Q: What chemical problem does this site on Burkholderia acyl carrier protein pose?

A: It mixes acidic side chains with exposed hydrophobic ones, so a binder must cover greasy patches without leaving buried charges unpaired. Every structure and outcome here is a computed prediction, not a laboratory measurement.

Q: These are the starting sequences.

Target: MSNQSILEKVQIIVAHALDVAATDVSPEKSFRRDFRADSLDSVEIIMAIEDEFGIEFDQDTAARIDTVGELVAAIEQVQAPKCDASA

Antibody Fv: VH: EVQLVESGPALVKPTQTLTLTCSFSGFSLSKPYIVISWIRQPPGKALEWLALILYYKSIDYITYSSSLKTRLTISKDTSKSQVVLTMTNMDPVDTATYYCARIESTIRRTERRFDLWGRGTLVTVSS VL: QPVLTQPPSASGTPGQRVTISCSGSSSNIGRQYVSWYQQVPGTAPKLLIYGNSNRPSGVPDRFSGSKSATSASLAISGLQSEDEADYYCAARSISTSEILVFGGGTKLTVL

A model of the two together, with the target as the first chain:
């Protein structure tokens, strides 16, 4: 297993789903404005991310994500250690 | 057997709201979601895409044609295996055959296509 | 005006090879995959070609698709009388939120 960063894995997934170069998938990019993503693109990306990282986004989080950086941050949030209960 | 069947009124008066129902059956449960779309075709003219809906993890993902989005609403009733389209303020230029169609289970932007179509329902808008 | 431009008609005799063109731009055909639909008069459209050149199950291999630059082409070899139909190209436009835009259609007559 390689030690790819979350961003590197996200870049590969998004580049494949949107048919763009992985180097164009930078954190500041908006799925809707920069890649013209639609609802089908969004579902494909969310599904692939959940499978890759073994996670599950809640409905509100999935609906709020608009940039690559926000997606990375959402992944980091779900993967954060759970010892910090109810903070 | 996989099929889609459109239903709705054959005649609508100008300014009225059109309601169309797409009933579907026979879809495989191996798919993670259902993608249903509406397309229309005025007599003797080209096909025009209207709207789609997909359902994934309790969220409806909806897209409308940019030119018609203020007039369209799409929703689903999964308990009845139905998708409903409403279109407000009908005009004689909206006279067309209305189709529901399924997008192939692969939803990648580079492979999108309508692989299954209903038989269509003709809607005439006239006084 | 349709975003994707097709000739309004085409014709051929049984056994001939016929091509139908579809002209677009860099915002659709140039960057996106093309599909083709056959519509026999009085019936719903049927998917004929997707991903520029792929045939779904049940479509004869005498139907073929191709793309070059901002244009796509449907070829029908060994033309048969049942091929008389309307043919539509389709592609996504990245300049809009449209899932698919259709060409104006080509009426193919088999002489």
């Amino acid at each position: 297993m390689s030690n790819q960063s979350i961003l590197e894995k996200v870049q590969i997934i998004v580049a494949h789903a949107l048919d763009v170069a992985a180097t164009d998938v930078s954190p500041e990019k908006s799925f809707r404005r920069d890649f013209r993503a639609d609802s089908l693109d969004s579902v494909e990306i969310i599904m692939a991310i959940e499978d890759e990282f073994g996670i599950e986004f809640d409905q509100d989080t999935a609906a709020r994500i608009d940039t690559v950086g926000e997606l990375v941050a959402a992944i980091e949030q779900v993967q954060a250690p759970k010892c910090d209960a109810s903070a | 057997e996989v099929q889609l069947v459109e239903s709705g009124p054959a005649l609508v008066k100008p300014t009225q709201t059109l309601t169309l129902t797409c009933s579907f059956s026979g879809f495989s449960l191996s798919k993670p979601y259902i993608v249903i779309s509406w397309i229309r075709q005025p007599p003797g003219k080209a096909l025009e895409w209207l709207a789609l809906i997909l359902y994934y993890k309790s969220i409806d993902y909806i897209t409308y044609s940019s030119s018609l989005k203020t007039r369209l609403t799409i929703s689903k009733d999964t308990s009845k295996s139905q998708v409903v389209l409403t279109m407000t303020n009908m005009d004689p230029v909206d006279t067309a055959t209305y189709y529901c169609a399924r997008i192939e289970s692969t939803i990648r932007r580079t492979e999108r296509r309508f692989d299954l179509w209903g038989r269509g329902t003709l809607v005439t808008v006239s006084s | 005006q349709p975003v994707l431009t097709q000739p309004p008609s085409a014709s051929g005799t049984p056994g001939q090879r016929v091509t139908i063109s579809c002209s677009g731009s860099s915002s659709n055909i140039g960057r996106q995959y093309v599909s083709w639909y056959q519509q026999v008069p009085g019936t719903a459209p049927k998917l004929l070609i997707y991903g520029n050149s792929n045939r779904p199950s049940g479509v004869p291999d005498r139907f073929s698709g191709s793309k070059s630059a901002t244009s796509a082409s449907l070829a029908i070899s060994g033309l048969q009388s049942e091929d008389e139909a309307d043919y539509y190209c389709a592609a996504r436009s990245i300049s809009t939120s449209e899932i698919l835009v259709f060409g104006g259609g080509t009426k193919l007559t088999v002489l």

How are residues named?

A: Numbering is sequential along each chain. Antibody residues are marked heavy-chain or light-chain, and the rest are the target's. Each step is made on, and compared with, the best design so far.

Q: The first step is heavy-chain I107L/R112Y, in CDR-H3. The isoleucine grazes Glu44, while the arginine pairs with Asp38 and Asp41 and rests on Leu40. What happens?

A: Predicted binding is about unchanged, so neither mutation stays. The pose shifts, with leucine against Met47 and tyrosine hydrogen-bonded to Glu44, perhaps offsetting the lost salt bridges.

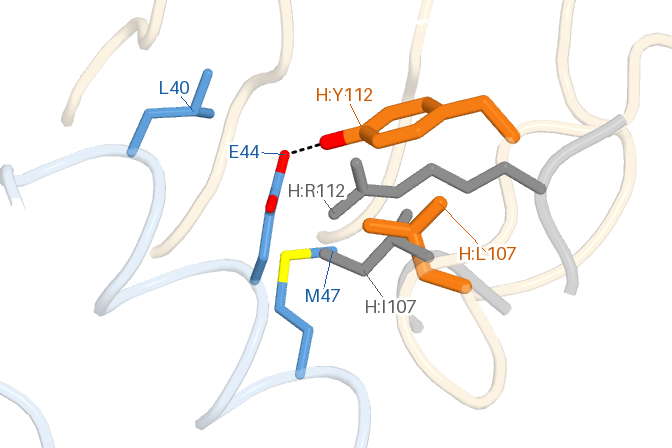
Heavy-chain I107L/R112Y near Leu40, Glu44 and Met47, with the old binder overlaid on the new pose (old side chains gray, new orange, target blue). The close-ups each come from a single predicted structure, whose polar contacts are dashed; the text counts only contacts that most of the models share.

Q: What about heavy-chain Y33L, in CDR-H1, where tyrosine lies against Val43 and Met47?

A: It is expected to help and is kept. Leucine retains the Met47 contact, and a smaller, nonpolar side chain may fit this greasy helix face more easily.

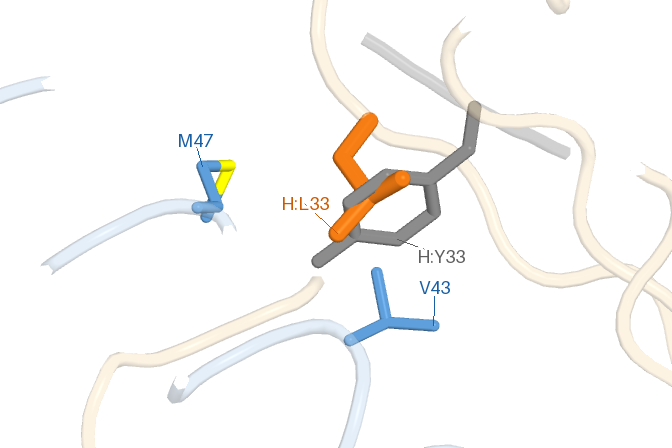
Heavy-chain Y33L beside Val43 and Met47.

Q: Next is heavy-chain R112L with light-chain R92E, in CDR-L3. Both arginines pair with Asp38 and Asp41, and the light-chain one also bonds to Arg36's backbone.

A: The pair is predicted to weaken binding greatly, and no reliable pose emerges. Replacing two positive charges with a neutral and a negative one probably leaves the aspartates unpartnered and repelled.

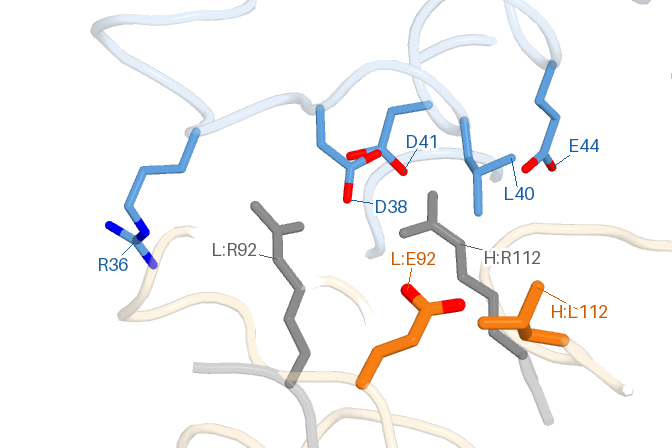
Light-chain R92E and heavy-chain R112L, with Arg36, Asp38, Leu40, Asp41 and Glu44.

Q: Suppose heavy-chain R112L, at that same aspartate-pairing arginine, comes with light-chain S95I, whose serine has no consistent contact?

A: This underperforms in silico, again with an uncertain pose. Lost charge pairing is plausible, but the mutations' effects cannot be separated here.

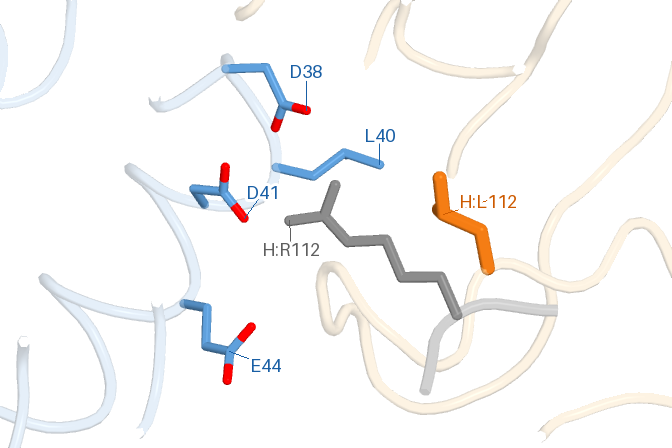
Heavy-chain R112L near Asp38, Leu40, Asp41 and Glu44.

Q: And heavy-chain R112T with light-chain I94L? The arginine bridges the aspartates, while the isoleucine only brushes Arg36.

A: Together they are expected to hurt. Leucine still just brushes Arg36, threonine finds no steady partner, likely being too short, and light-chain Arg92 loses its backbone bond to Arg36.

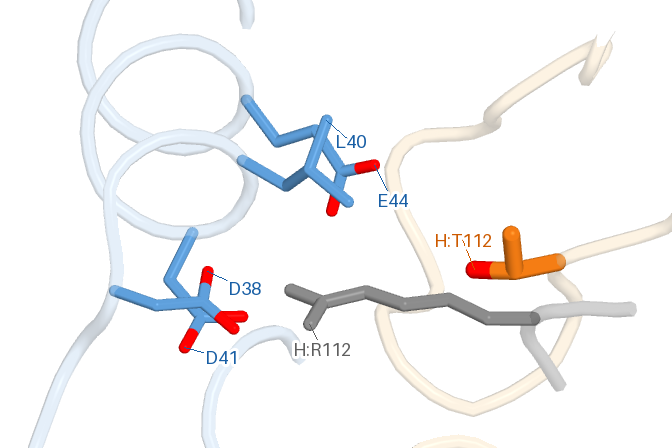
Heavy-chain R112T with Asp38, Leu40, Asp41 and Glu44.

Q: How does heavy-chain R112L fare alone, given the arginine's contacts with Asp38, Asp41 and Leu40?

A: It underperforms in silico. Leucine keeps the Leu40 contact, but the pose shifts and heavy-chain Arg109 loses its bonds to the Phe35 and Arg36 backbone. Hydrophobic contact apparently cannot replace the salt bridges.

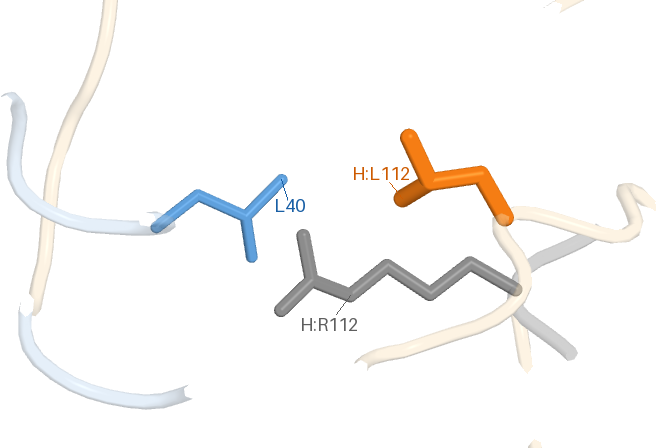
Heavy-chain R112L beside Leu40, with the old binder overlaid on the new pose.

Q: In CDR-H2, heavy-chain Tyr56 covers Val43 and Met47 and hydrogen-bonds to Glu50. What does Y56E do?

A: Binding is predicted to weaken. Glutamate makes no lasting contact, probably because it suits neither the hydrophobic patch nor the like charge of Glu50.

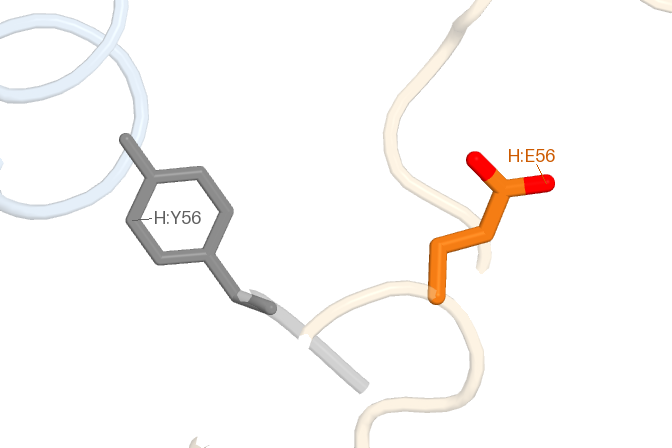
Heavy-chain Y56E, with the old binder overlaid on the new pose.

Q: Now comes heavy-chain I59V/I107G. These isoleucines touch the target's Gln59 and His16, respectively.

A: The pair outperforms in silico by a wide margin, and both carry forward. Valine still touches Gln59, while glycine's backbone hydrogen-bonds to Glu44. Shedding a side chain may let the loop settle closer, though neither mutation is tested alone.

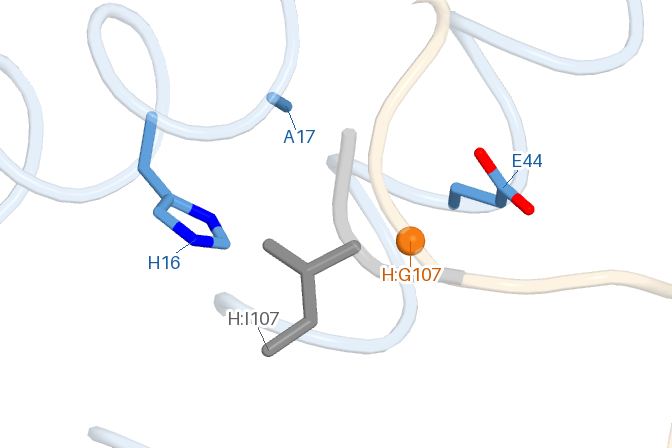
Heavy-chain I107G with His16, Ala17 and Glu44.

Q: Heavy-chain Arg109 pairs with Asp41, lies against Leu18, and bonds to the backbone of Ala17, Leu18, Phe35 and Arg36. What about R109K?

A: It is expected to hurt badly. Lysine merely rests against Ala17 and Leu18. It keeps the charge but lacks arginine's flat guanidinium group, which likely matters for reaching several acceptors at once.

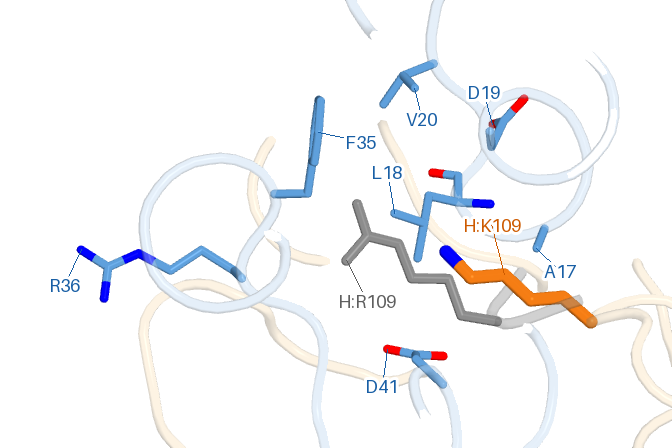
Heavy-chain R109K with Ala17, Leu18, Phe35, Arg36 and Asp41.

Q: Take heavy-chain V35M/K57Y. The valine touches Leu40; the lysine pairs with Glu50 and Glu56, bonds to Phe57's backbone and touches Gln59.

A: The combination is predicted to weaken binding. Methionine still meets Leu40, but tyrosine only skims its neighbours. The lost salt bridges are a likely cause, though methionine may contribute.

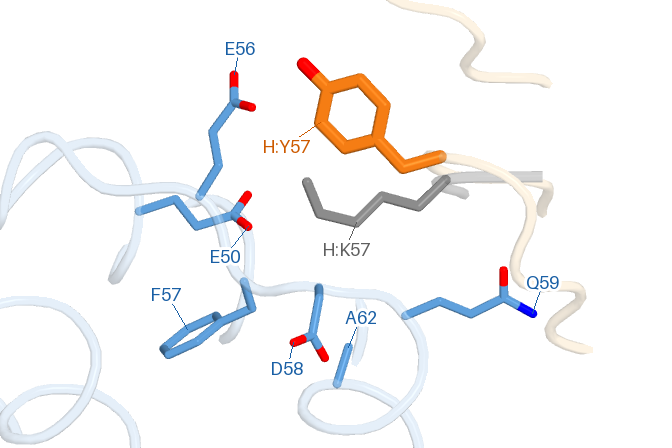
Heavy-chain K57Y near Glu50, Glu56, Phe57 and Gln59.

Q: Heavy-chain Arg112 now pairs with Asp41 and Glu44, still touching Leu40. What does R112Y do alone?

A: It underperforms sharply in silico. Tyrosine touches Leu40 and hydrogen-bonds to Asp38, but the salt bridges go and heavy-chain Arg109 loosens its hold. Charge seems important here; the neutral first step involved another mutation and a shifted pose.

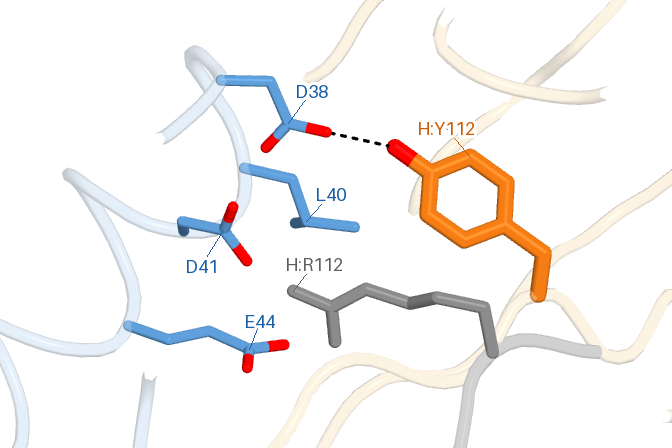
Heavy-chain R112Y with Asp38, Leu40, Asp41 and Glu44.

Q: What of light-chain S95A/I99Y, where serine grazes Arg36 and isoleucine grazes Asp38?

A: Little change is expected, and the pair is set aside. Alanine has no steady contact and tyrosine only skims Asp38 and Leu40, so both positions look peripheral.

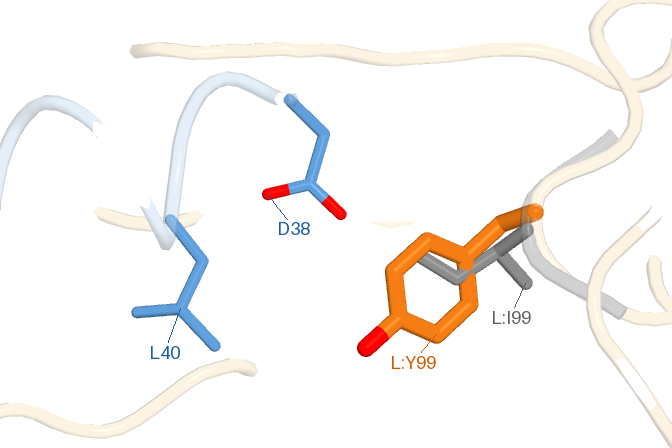
Light-chain I99Y near Asp38 and Leu40, with the old binder overlaid on the new pose.

Q: Then there is heavy-chain V35I/R108E. The valine meets Leu40, and the arginine leans on His16.

A: These are predicted to weaken binding substantially. Isoleucine keeps Leu40, glutamate finds no partner, and heavy-chain Arg109 loses its bonds to Ala17 and Phe35. Negative charge near this acidic surface may unsettle the loop, though it is not tested separately.

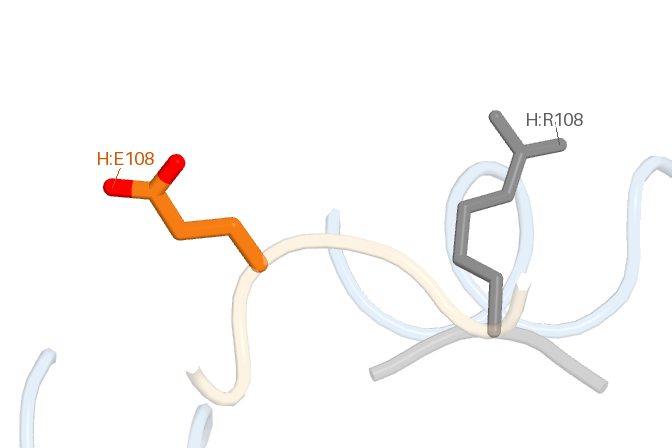
Heavy-chain R108E, with the old binder overlaid on the new pose.

Q: What if that arginine on His16 changes through heavy-chain R108S, alongside light-chain S97M, whose serine has no regular contact?

A: This is expected to help, and both are retained. The new serine nestles against His16 and Ala17, bonding to His16's backbone and, through its own backbone, to Glu44. Methionine reaches Arg36. Either closer fit could explain the gain.

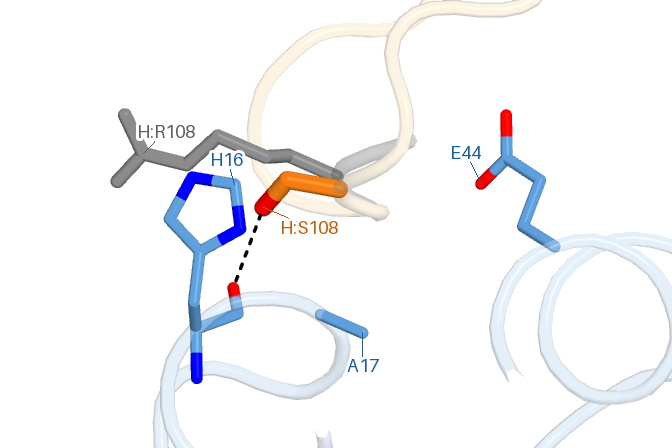
Heavy-chain R108S with His16, Ala17 and Glu44.

Q: Heavy-chain Tyr61 lies against Ser39 and Val43. How does Y61Q compare?

A: It performs about equally in silico and is not adopted. Glutamine keeps the Val43 contact, suggesting that the ring is dispensable, although some contacts with Ser39 disappear.

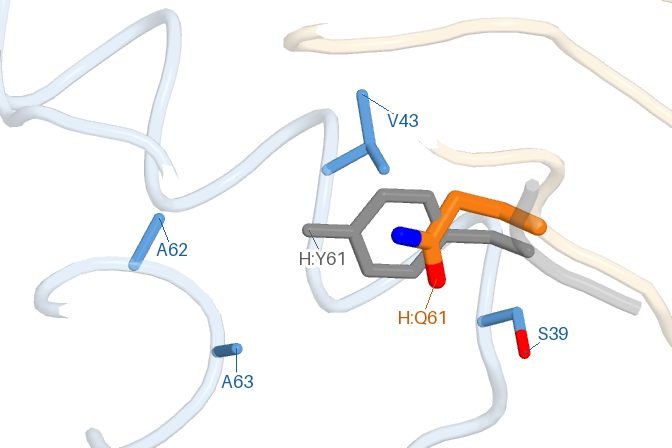
Heavy-chain Y61Q with Ser39, Val43, Ala62 and Ala63.

Q: And heavy-chain T110S, where threonine touches Asp19?

A: It is expected to hurt considerably. Serine still touches Asp19, while heavy-chain Ile62 and Thr63 lose bonds to Ser39. Threonine's methyl may brace the loop, but the contacts do not explain so large an effect.

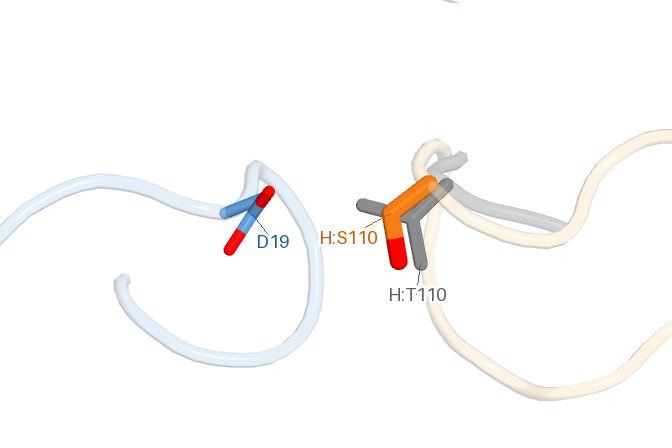
Heavy-chain T110S beside Asp19.

Q: Consider heavy-chain Y56F with light-chain L100A. The tyrosine covers Val43 and Met47 and bonds to Glu50; the leucine has no stable contact.

A: Predicted binding stays about level, and neither is kept. Phenylalanine covers Val43, Ile46 and Met47 without the Glu50 bond, while alanine remains out of contact. The ring seems to matter more than the hydroxyl.

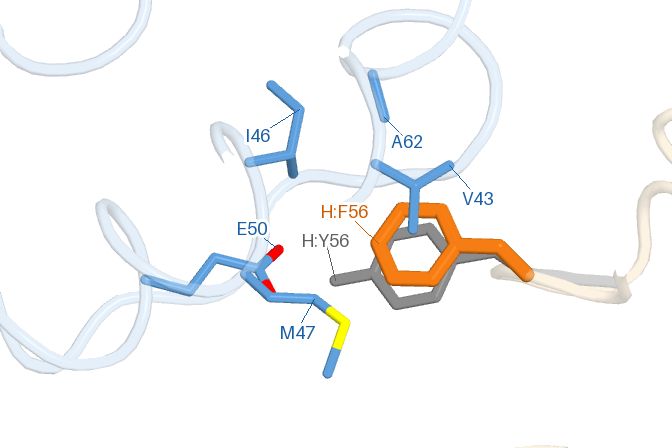
Heavy-chain Y56F with Val43, Ile46, Met47 and Glu50.

Q: What about heavy-chain R109F, at the arginine that pairs with Asp41 and bonds to the backbone of Ala17, Leu18, Phe35 and Arg36?

A: A large loss of binding is predicted. Phenylalanine sits against Leu40 and Val43 instead, its backbone bonding to Glu44. As with lysine, the missing guanidinium network is the likely reason.

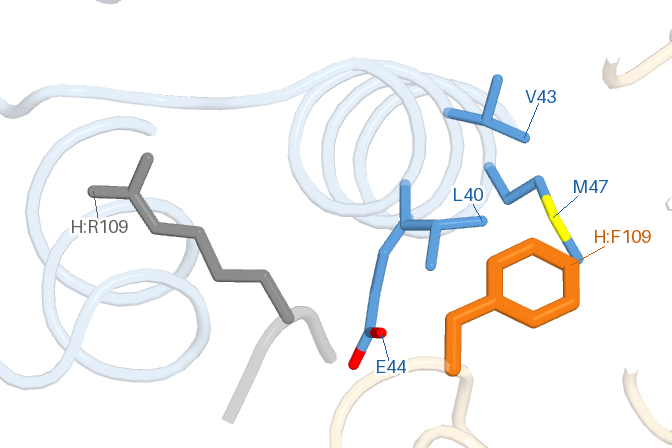
Heavy-chain R109F near Leu40, Val43, Glu44 and Met47, with the old binder overlaid on the new pose.

Q: Which design comes out best overall?

A: The one combining heavy-chain Y33L/I59V/I107G/R108S with light-chain S97M. It far outperforms the start in silico, with a confidently predicted interface.

Its sequence: VH: EVQLVESGPALVKPTQTLTLTCSFSGFSLSKPLIVISWIRQPPGKALEWLALILYYKSVDYITYSSSLKTRLTISKDTSKSQVVLTMTNMDPVDTATYYCARIESTGSRTERRFDLWGRGTLVTVSS VL: QPVLTQPPSASGTPGQRVTISCSGSSSNIGRQYVSWYQQVPGTAPKLLIYGNSNRPSGVPDRFSGSKSATSASLAISGLQSEDEADYYCAARSISTMEILVFGGGTKLTVL

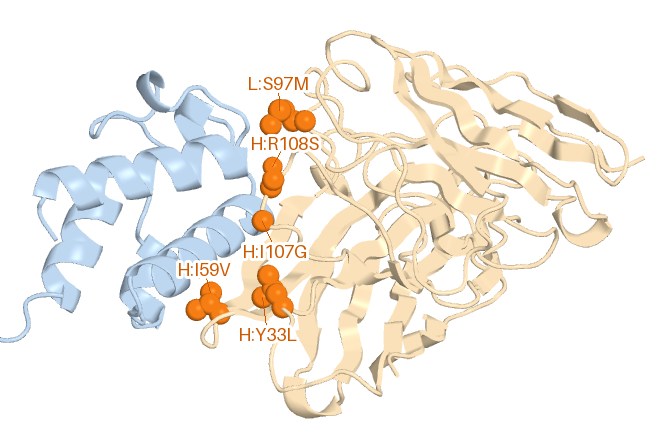
The final complex, with the target pale blue, the binder pale orange and side chains that differ from the start as orange spheres.

Q: What does this target want from a binder?

A: The predictions favor arginine at heavy-chain 109 and 112, serving Asp41, Glu44 and nearby backbone. They favor small residues at heavy-chain 107 and 108, where the loop's backbone meets Glu44, though that evidence comes from paired mutations. Heavy-chain 110 prefers threonine to serine.

Over Val43 and Met47, they favor leucine at heavy-chain 33 and an aromatic ring at heavy-chain 56, probably with heavy-chain Lys57 facing Glu50. They argue against adding negative charge at this interface, stripping the acids of their partners, or assuming that a conservative swap is harmless.